Mutating a nanobody against a Streptomyces RidA family protein

The target, a RidA family protein from Streptomyces: MSAVRRVSTGAPWEELFGYSRAVELPGGLVLVSGCTSVIDGEIADGTPYEQAVNSFNVAIAALKELGLDASHVVRTRMYLTHARDVDEVGRAHKELFDEVRPVASMIIVSGFVDPRLVVEVEVEAHRGDSV

The starting nanobody (VHH): QVQLQESGGGLVQAGGSLRLSCAASGRILDDMLLGWFRQAPGTEREFVAAIRLSSGSTYYADSVKGRFTISIDKAKNTVYLQMNSLKPEDTAVYYCAAIIVLFGAEDIYYWGQGTQVTVSS

Predicted complex (target, then binder):
Amino acid sequence: MSAVRRVSTGAPWEELFGYSRAVELPGGLVLVSGCTSVIDGEIADGTPYEQAVNSFNVAIAALKELGLDASHVVRTRMYLTHARDVDEVGRAHKELFDEVRPVASMIIVSGFVDPRLVVEVEVEAHRGDSV
Amino acid sequence: QVQLQESGGGLVQAGGSLRLSCAASGRILDDMLLGWFRQAPGTEREFVAAIRLSSGSTYYADSVKGRFTISIDKAKNTVYLQMNSLKPEDTAVYYCAAIIVLFGAEDIYYWGQGTQVTVSS
């Protein structure tokens, strides 16, 4: 009888294509869909650093709807279109997660749906009890 | 970067028909949906119908299935909404949209300026 909690953006596409912004599983694991530097339906096409910050902030906002925050993040994945952007994206990651130290991957991909996007991120979090 | 121009709105009696048009120009990508949303006063903008440019696949809100048909003329980059069996509750401003769906990320929207449809009883 365990309930899966879901975060929805309210977009019609979630129903039409069968997906969620985030899900929390019994046991407290939370998965967040890939996030990019899109704010209020528009691309914020700043530097790779700025896009990484924006993208992680979208993912963290989804965690906050479940009562979690960046301190609960246990895994990050960073998808970049250009290897030259690794250090800028790494700097954003350190600034956001240096206290938490999630396991992390950085992967170079051939591109995203819009070429102005140069970073996409995924996060996994765990509710966990405090000690 | 995407320009959308609606036309074809107007006043129609309940049970009647209208056809809306939306001409798209600019950077039109094959993976976009083109479609229609509507907004009545005091309500949220709601999805009506969309068509995938690459495949021609169509999608409809439950409230309009069987009454509205979306289609595209790819040569003109123009999307049409044929609205039949209109009801007073279909009264709204109808907005054309181009949408990039990102599957969990924030979707990207480009909006037209809207065309009024009024269905009198």
């Amino acid at each position: 009888m365990s309930a899966v909690r879901r975060v929805s953006t309210g977009a019609p596409w979630e129903e039409l294509f069968g997906y969620s912004r985030a899900v929390e599983l019994p046991g407290g694991l939370v998965l967040v869909s890939g996030c990019t530097s899109v704010i209020d339906g528009e691309i914020a096409d700043g530097t790779p650093y700025e896009q990484a910050v924006n993208s992680f902030n979208v993912a963290i906002a989804a965690l906050k709807e479940l009562g979690l925050d960046a301190s609960h993040v246990v895994r990050t994945r960073m998808y970049l279109t250009h290897a030259r952007d690794v250090d800028e994206v790494g700097r954003a990651h350190k600034e956001l997660f240096d206290e938490v130290r999630p396991v992390a991957s950085m992967i170079i991909v051939s591109g995203f749906v819009d070429p102005r996007l140069v970073v996409e991120v995924e996060v996994e979090a765990h509710r966990g009890d405090s000690v | 970067q995407v320009q959308l121009q609606e036309s074809g709105g107007g006043l129609v009696q309940a049970g009647g028909s209208l056809r809306l048009s939306c001409a798209a120009s600019g950077r039109i990508l094959d993976d976009m949906l083109l479609g229609w949303f509507r907004q009545a006063p005091g309500t949220e903008r709601e999805f009506v119908a969309a068509i995938r440019l690459s495949s021609g696949s169509t999608y409809y809100a439950d409230s309009v299935k069987g009454r509205f048909t979306i289609s595209i003329d790819k040569a003109k980059n123009t999307v049409y909404l044929q609205m039949n069996s209109l009801k007073p509750e279909d009264t709204a401003v109808y907005y054309c949209a181009a949408i990039i769906v990102l599957f969990g990320a924030e979707d990207i929207y480009y909006w037209g300026q809207g065309t009024q449809v009024t269905v009198s009883s």

The site centers on a nonpolar helical patch of target Pro12, Trp13, Leu16 and Phe17, covered by the nanobody's CDRs and framework. CDR3 also reaches target Tyr19, Arg21 and the segments Gly34 to Ile43 and Val113 to Arg116. Numbering is sequential along each chain. Every structure and binding outcome here is predicted by computation, not measured.

The variant Y59P/I100T/Y109D ranks lower than the start, and the model cannot place it reliably. Binder Tyr59 had rested on target Leu16 and Phe17, and binder Ile100 on target Val113, while binder Tyr109 hydrogen-bonded to target Trp13 and Gly41. Losing so much nonpolar surface may be the cost.

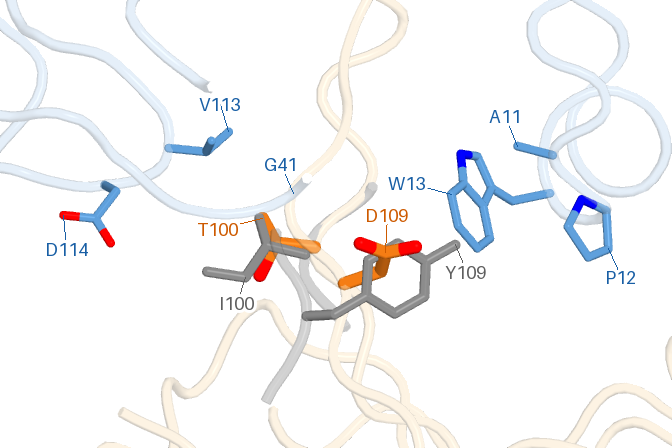
Y109D and I100T, with old side chains gray and new ones orange, beside target Trp13, Gly41 and Val113 in blue. Dashes in these pictures mark polar contacts in a single prediction; the text goes by what most predictions agree on, which may be fewer bonds.

R27Y/F103G also ranks worse, with no dependable pose. It replaces the CDR1 arginine lying against target Pro115 and removes the CDR3 ring that met target Phe17 and Tyr19, which glycine cannot cover.

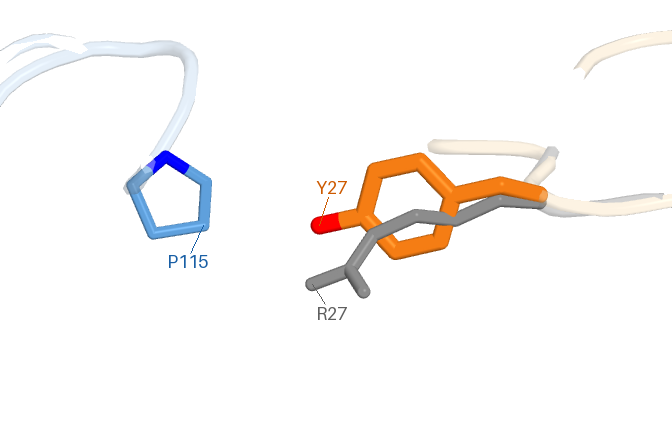
R27Y near target Pro115, with the variant laid onto the earlier pose.

F103V/G104L/E106D is far less likely to bind, by the model, and its placement is uncertain. Valine offers target Phe17 and Tyr19 less surface, leucine may crowd the spot where the binder's backbone bonded to target Arg21, and aspartate shortens the side chain on target Val38.

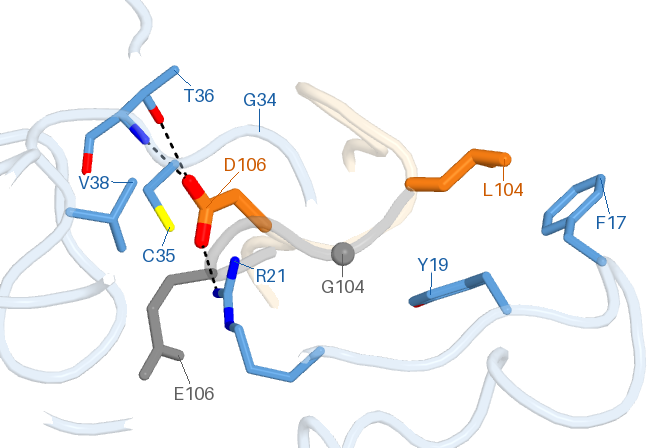
E106D and G104L near target Arg21, Gly34 and Val38.

E106G/D107N ranks higher and becomes the best design so far. Binder Gly106 gives up most contact with target Val38, while Asn107 stays against target Trp13 and adds a hydrogen bond to target Tyr19. Binder Ala105 gains backbone hydrogen bonds to target Thr36. A neutral amide may suit these aromatics better than a charge, and glycine may let the loop settle.

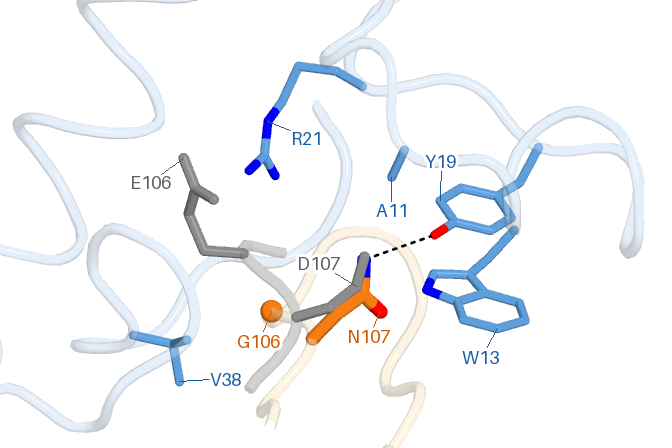
D107N and E106G near target Trp13, Tyr19 and Val38.

Adding L102F/I108N to that design ranks far worse and leaves the pose unresolved. Binder Leu102 had touched target Val113, and binder Ile108 lay on target Val38 and Ile43. Asparagine seems a poor partner for that aliphatic pair, though the bulkier phenylalanine may contribute.

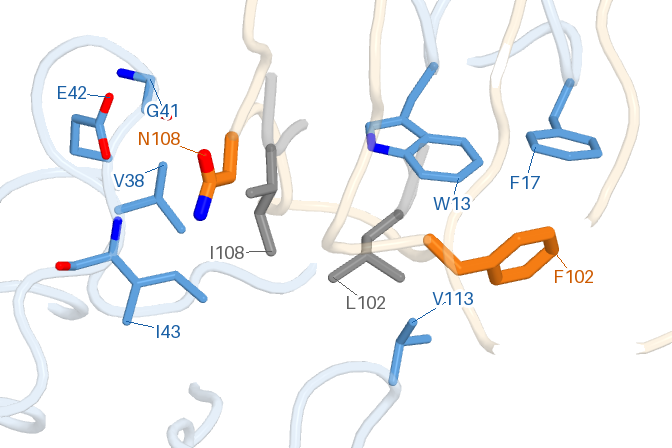
I108N and L102F near target Val38, Ile43 and Val113.

A50L/I99L/N107L ranks far lower, without a reliable complex. All three binder positions bordered target Trp13, Ala50 only lightly. The leucines may fit badly around its ring, and Leu107 cannot make the side-chain hydrogen bond to target Tyr19.

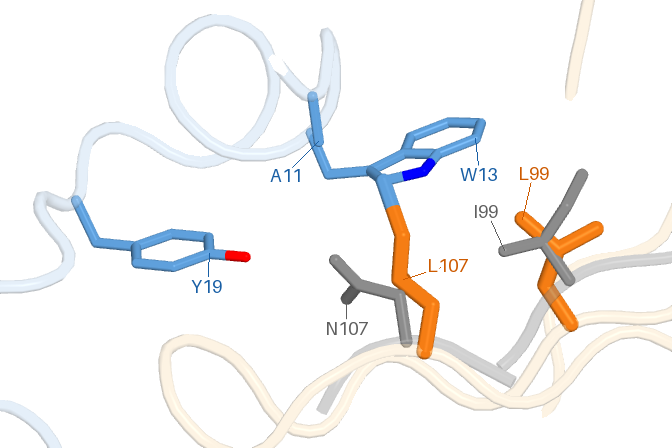
N107L and I99L near target Trp13 and Tyr19.

V101I/G106E/N107D, which restores both original acids, ranks worse. Binder Ile101 adds contact with target Tyr19, and Glu106 forms a salt bridge with target Arg21. However, the hydrogen bonds to target Tyr19 and Thr36 disappear, and the gains apparently do not compensate.

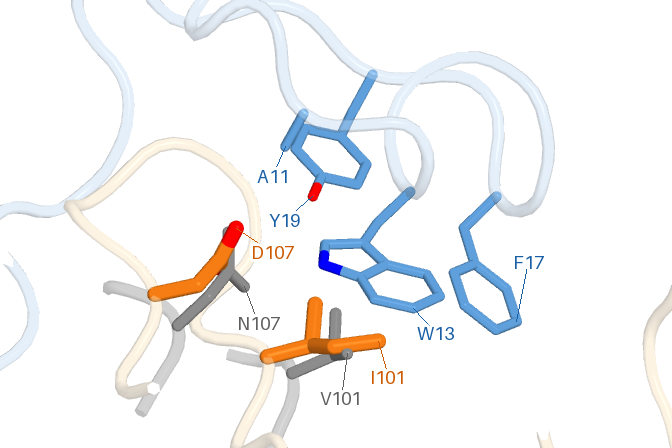
N107D and V101I near target Trp13, Phe17 and Tyr19.

With R52A/Y109P, predicted binding is far less likely and no clear pose emerges. Binder Arg52 had only grazed target Phe17, so suspicion falls on proline. It lacks both tyrosine's side chain and a backbone NH, at a position that bonded to target Trp13 and Gly41.

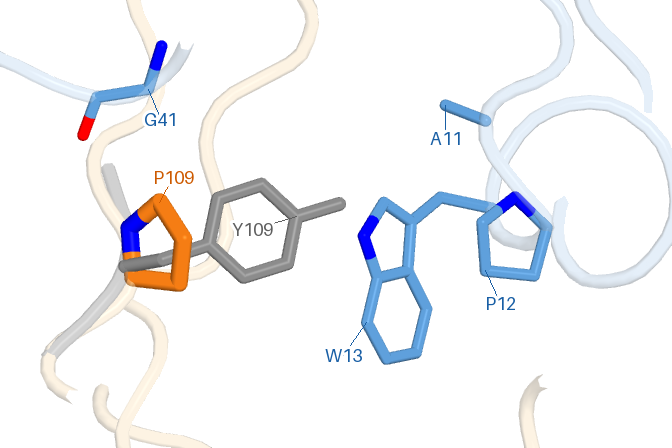
Y109P near target Trp13 and Gly41, with the variant laid onto the earlier pose.

V101F/G104T ranks lower. Binder Phe101 extends to target Tyr19, and Thr104 meets target Gly34 but drops the backbone bond to target Arg21. Binder Asn107 no longer lies against target Trp13, and the bonds to target Thr36 go, suggesting that the added bulk shifts CDR3.

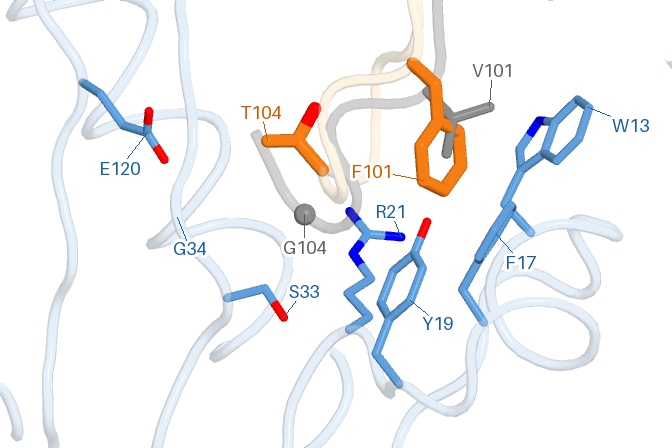
V101F and G104T near target Trp13, Tyr19, Arg21 and Gly34.

L33F/L102P/Y109V ranks far worse and cannot be placed with confidence. Phenylalanine may crowd target Trp13 and Phe17, where binder Leu33 sat. Proline constrains the loop beside target Val113, and valine removes the tyrosine that bonded to Trp13.

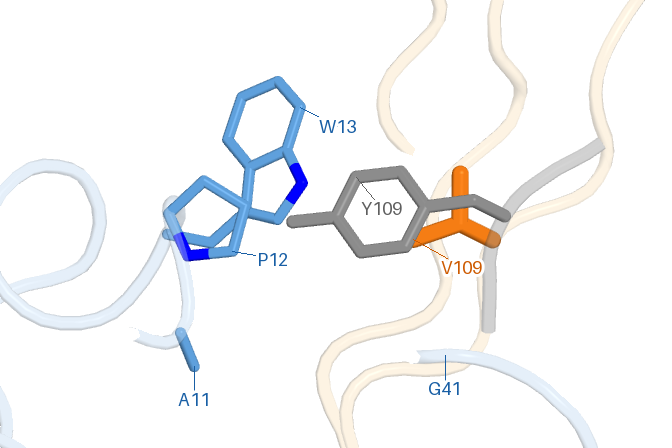
Y109V near target Pro12, Trp13 and Gly41.

N107L/Y109I likewise ranks far lower, its pose uncertain. Purely aliphatic side chains replace those of residues that hydrogen-bonded to target Tyr19 and Trp13. These aromatics appear to need polar partners as well as nonpolar cover.

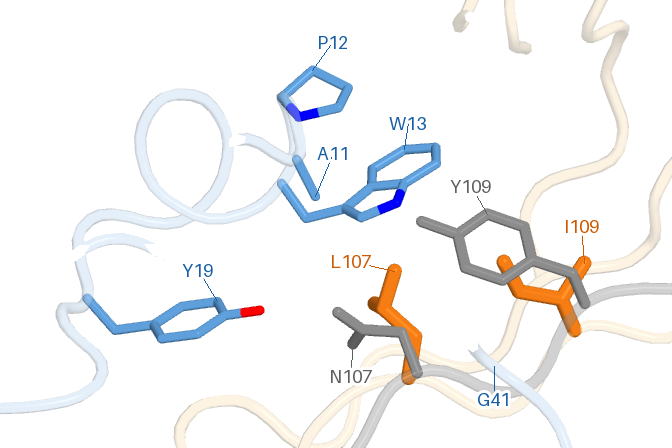
N107L and Y109I near target Trp13, Tyr19 and Gly41.

The model finds R52F/Y59N/N107R far less likely to bind and gives no trustworthy pose. Beyond altering a marginal contact at binder position 52, the variant takes a ring off target Leu16 and Phe17 and puts a long, charged side chain where asparagine fitted beside target Trp13.

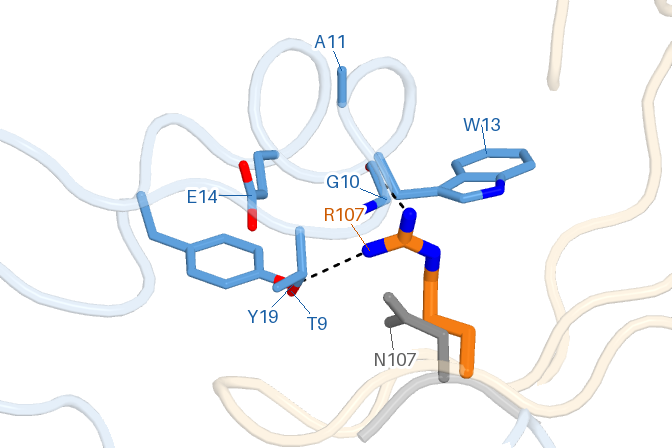
N107R near target Trp13, Glu14 and Tyr19.

L102D/F103Y/G104S ranks better, and all three mutations are carried forward. Binder Tyr103 keeps a ring on target Phe17 and Tyr19, and Ser104 trades the bond to target Arg21 for contact with target Gly34. Binder Asp102 still touches target Val113 but sits near the like charge of target Glu120, and the bonds to target Thr36 are lost. These contacts do not readily explain the gain.

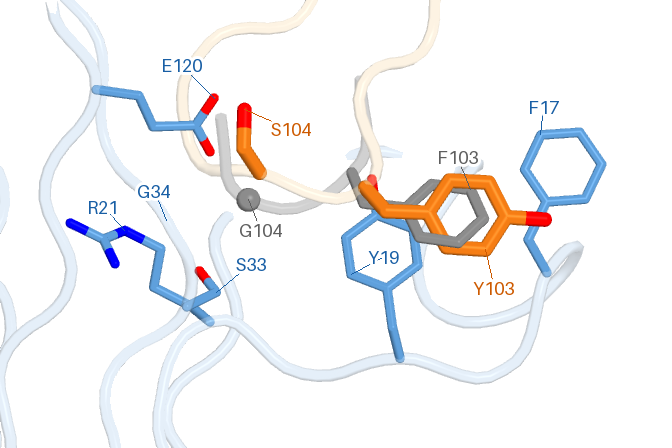
G104S and F103Y near target Phe17, Tyr19 and Gly34.

Against this new best design so far, R27K/Y109R ranks far worse, with no settled pose. Binder Arg27 had formed a salt bridge with target Asp114, which lysine could in principle keep. Losing the tyrosine against target Trp13 is the likelier cause.

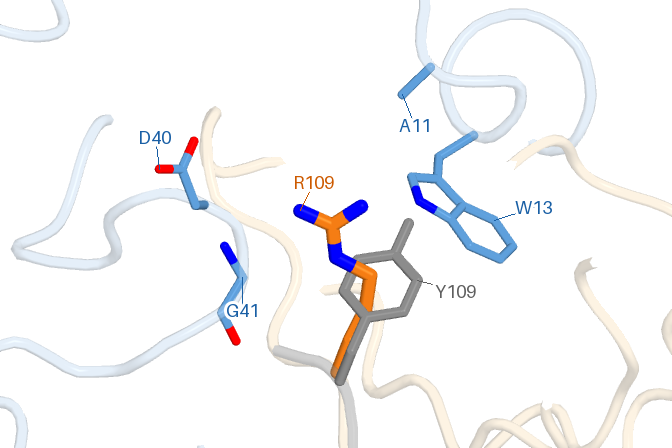
Y109R near target Trp13, Asp40 and Gly41.

D102L/G106Q ranks lower. Binder Leu102 removes the charge near target Glu120, and Gln106 lies against target Val38 and bonds to its backbone. Both look favorable, but binder Ser104 loses its packing against target Gly34, so the loop may fit less well.

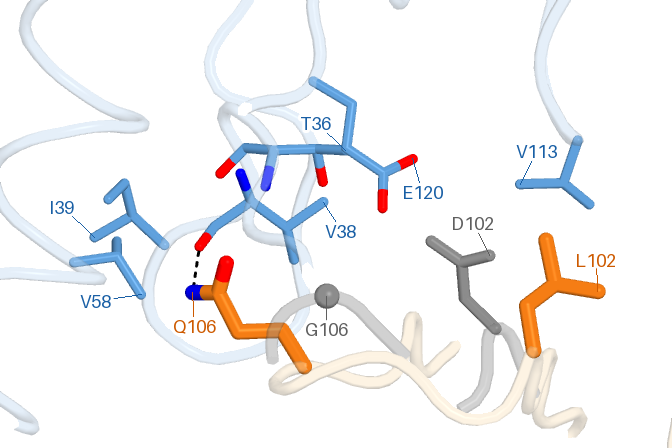
G106Q and D102L near target Val38, Val113 and Glu120.

V101I/D102L/G106E is also less likely to bind, by the model. Binder positions 101 and 102 keep their packing partners, Glu106 touches target Val38 and bonds to the backbone of target Gly41, and binder Arg52 reaches target Phe17. Yet binder Ala50 leaves target Trp13, and binder Ser104 and Ala105 lose contacts with target Gly34, again suggesting a displaced loop.

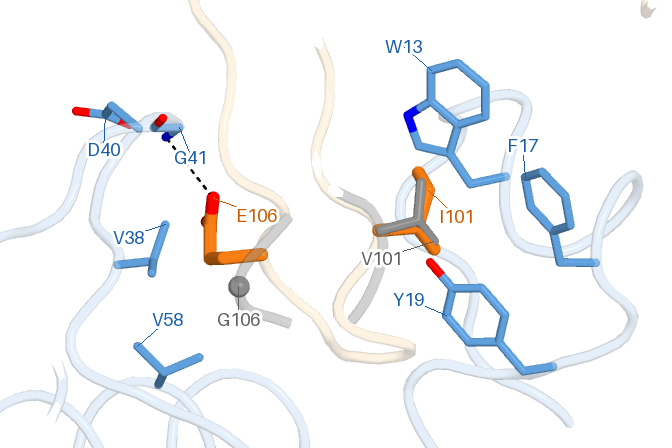
V101I and G106E near target Trp13, Phe17, Val38 and Gly41.

L29R/D31H/Y110R ranks higher and is kept. Two CDR1 positions that lacked steady contacts now engage: Arg29 rests on target Pro115, and His31 hydrogen-bonds to the backbone of target Val113. Binder Arg110 replaces a loosely touching tyrosine and lies near the like charge of target Arg116, so CDR1 is the more plausible source of the gain, though no variant isolates it.

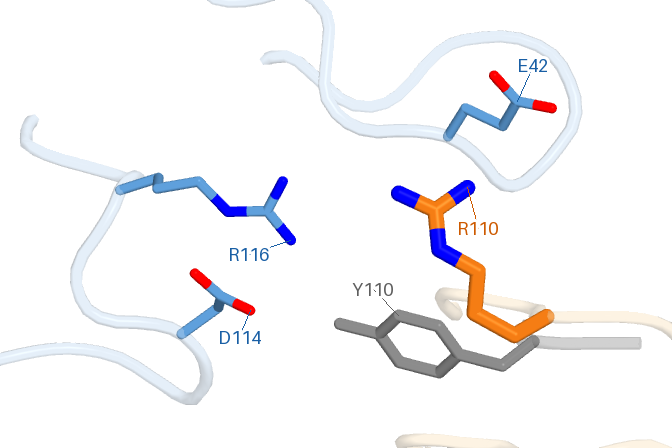
Y110R near target Glu42, Asp114 and Arg116.

This variant is the best overall. It carries L29R/D31H/L102D/F103Y/G104S/E106G/D107N/Y110R, ranks far higher than the start and has a confidently predicted interface.

The final sequence: QVQLQESGGGLVQAGGSLRLSCAASGRIRDHMLLGWFRQAPGTEREFVAAIRLSSGSTYYADSVKGRFTISIDKAKNTVYLQMNSLKPEDTAVYYCAAIIVDYSAGNIYRWGQGTQVTVSS

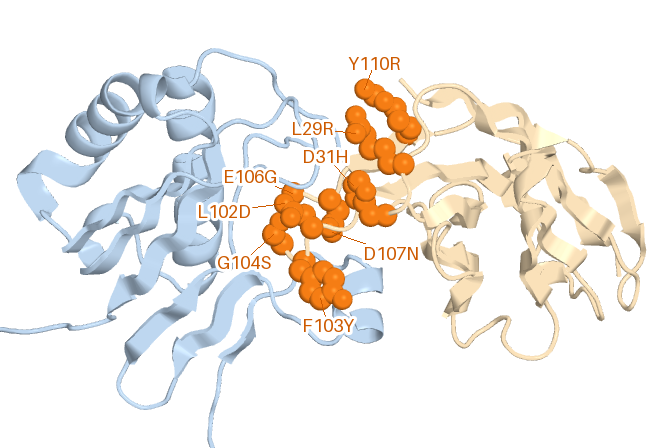
The final complex, with the target pale blue, the binder pale orange and side chains changed from the start as orange spheres.

The predictions favor a binder that surrounds the target's Trp13 helix with closely fitting nonpolar side chains: Leu33, Phe37, Phe47, Ala50, Tyr59, Ile99 and Val101. They also favor a ring at binder position 103 for target Phe17 and Tyr19, and aliphatic Ile108 for target Val38 and Ile43. Binder Asn107 and Tyr109 supply hydrogen bonds to target Tyr19 and Trp13. Small residues suit binder positions 104 and 106, and CDR1 side chains that reach target Val113 and Pro115 appear useful.

The predictions disfavor replacing binder Tyr109, putting leucine or a charge at 107, removing the rings at 59 or 103, and enlarging Val101 or Gly106, even when that adds contacts. Because every variant combines mutations, each preference for a single position remains an inference.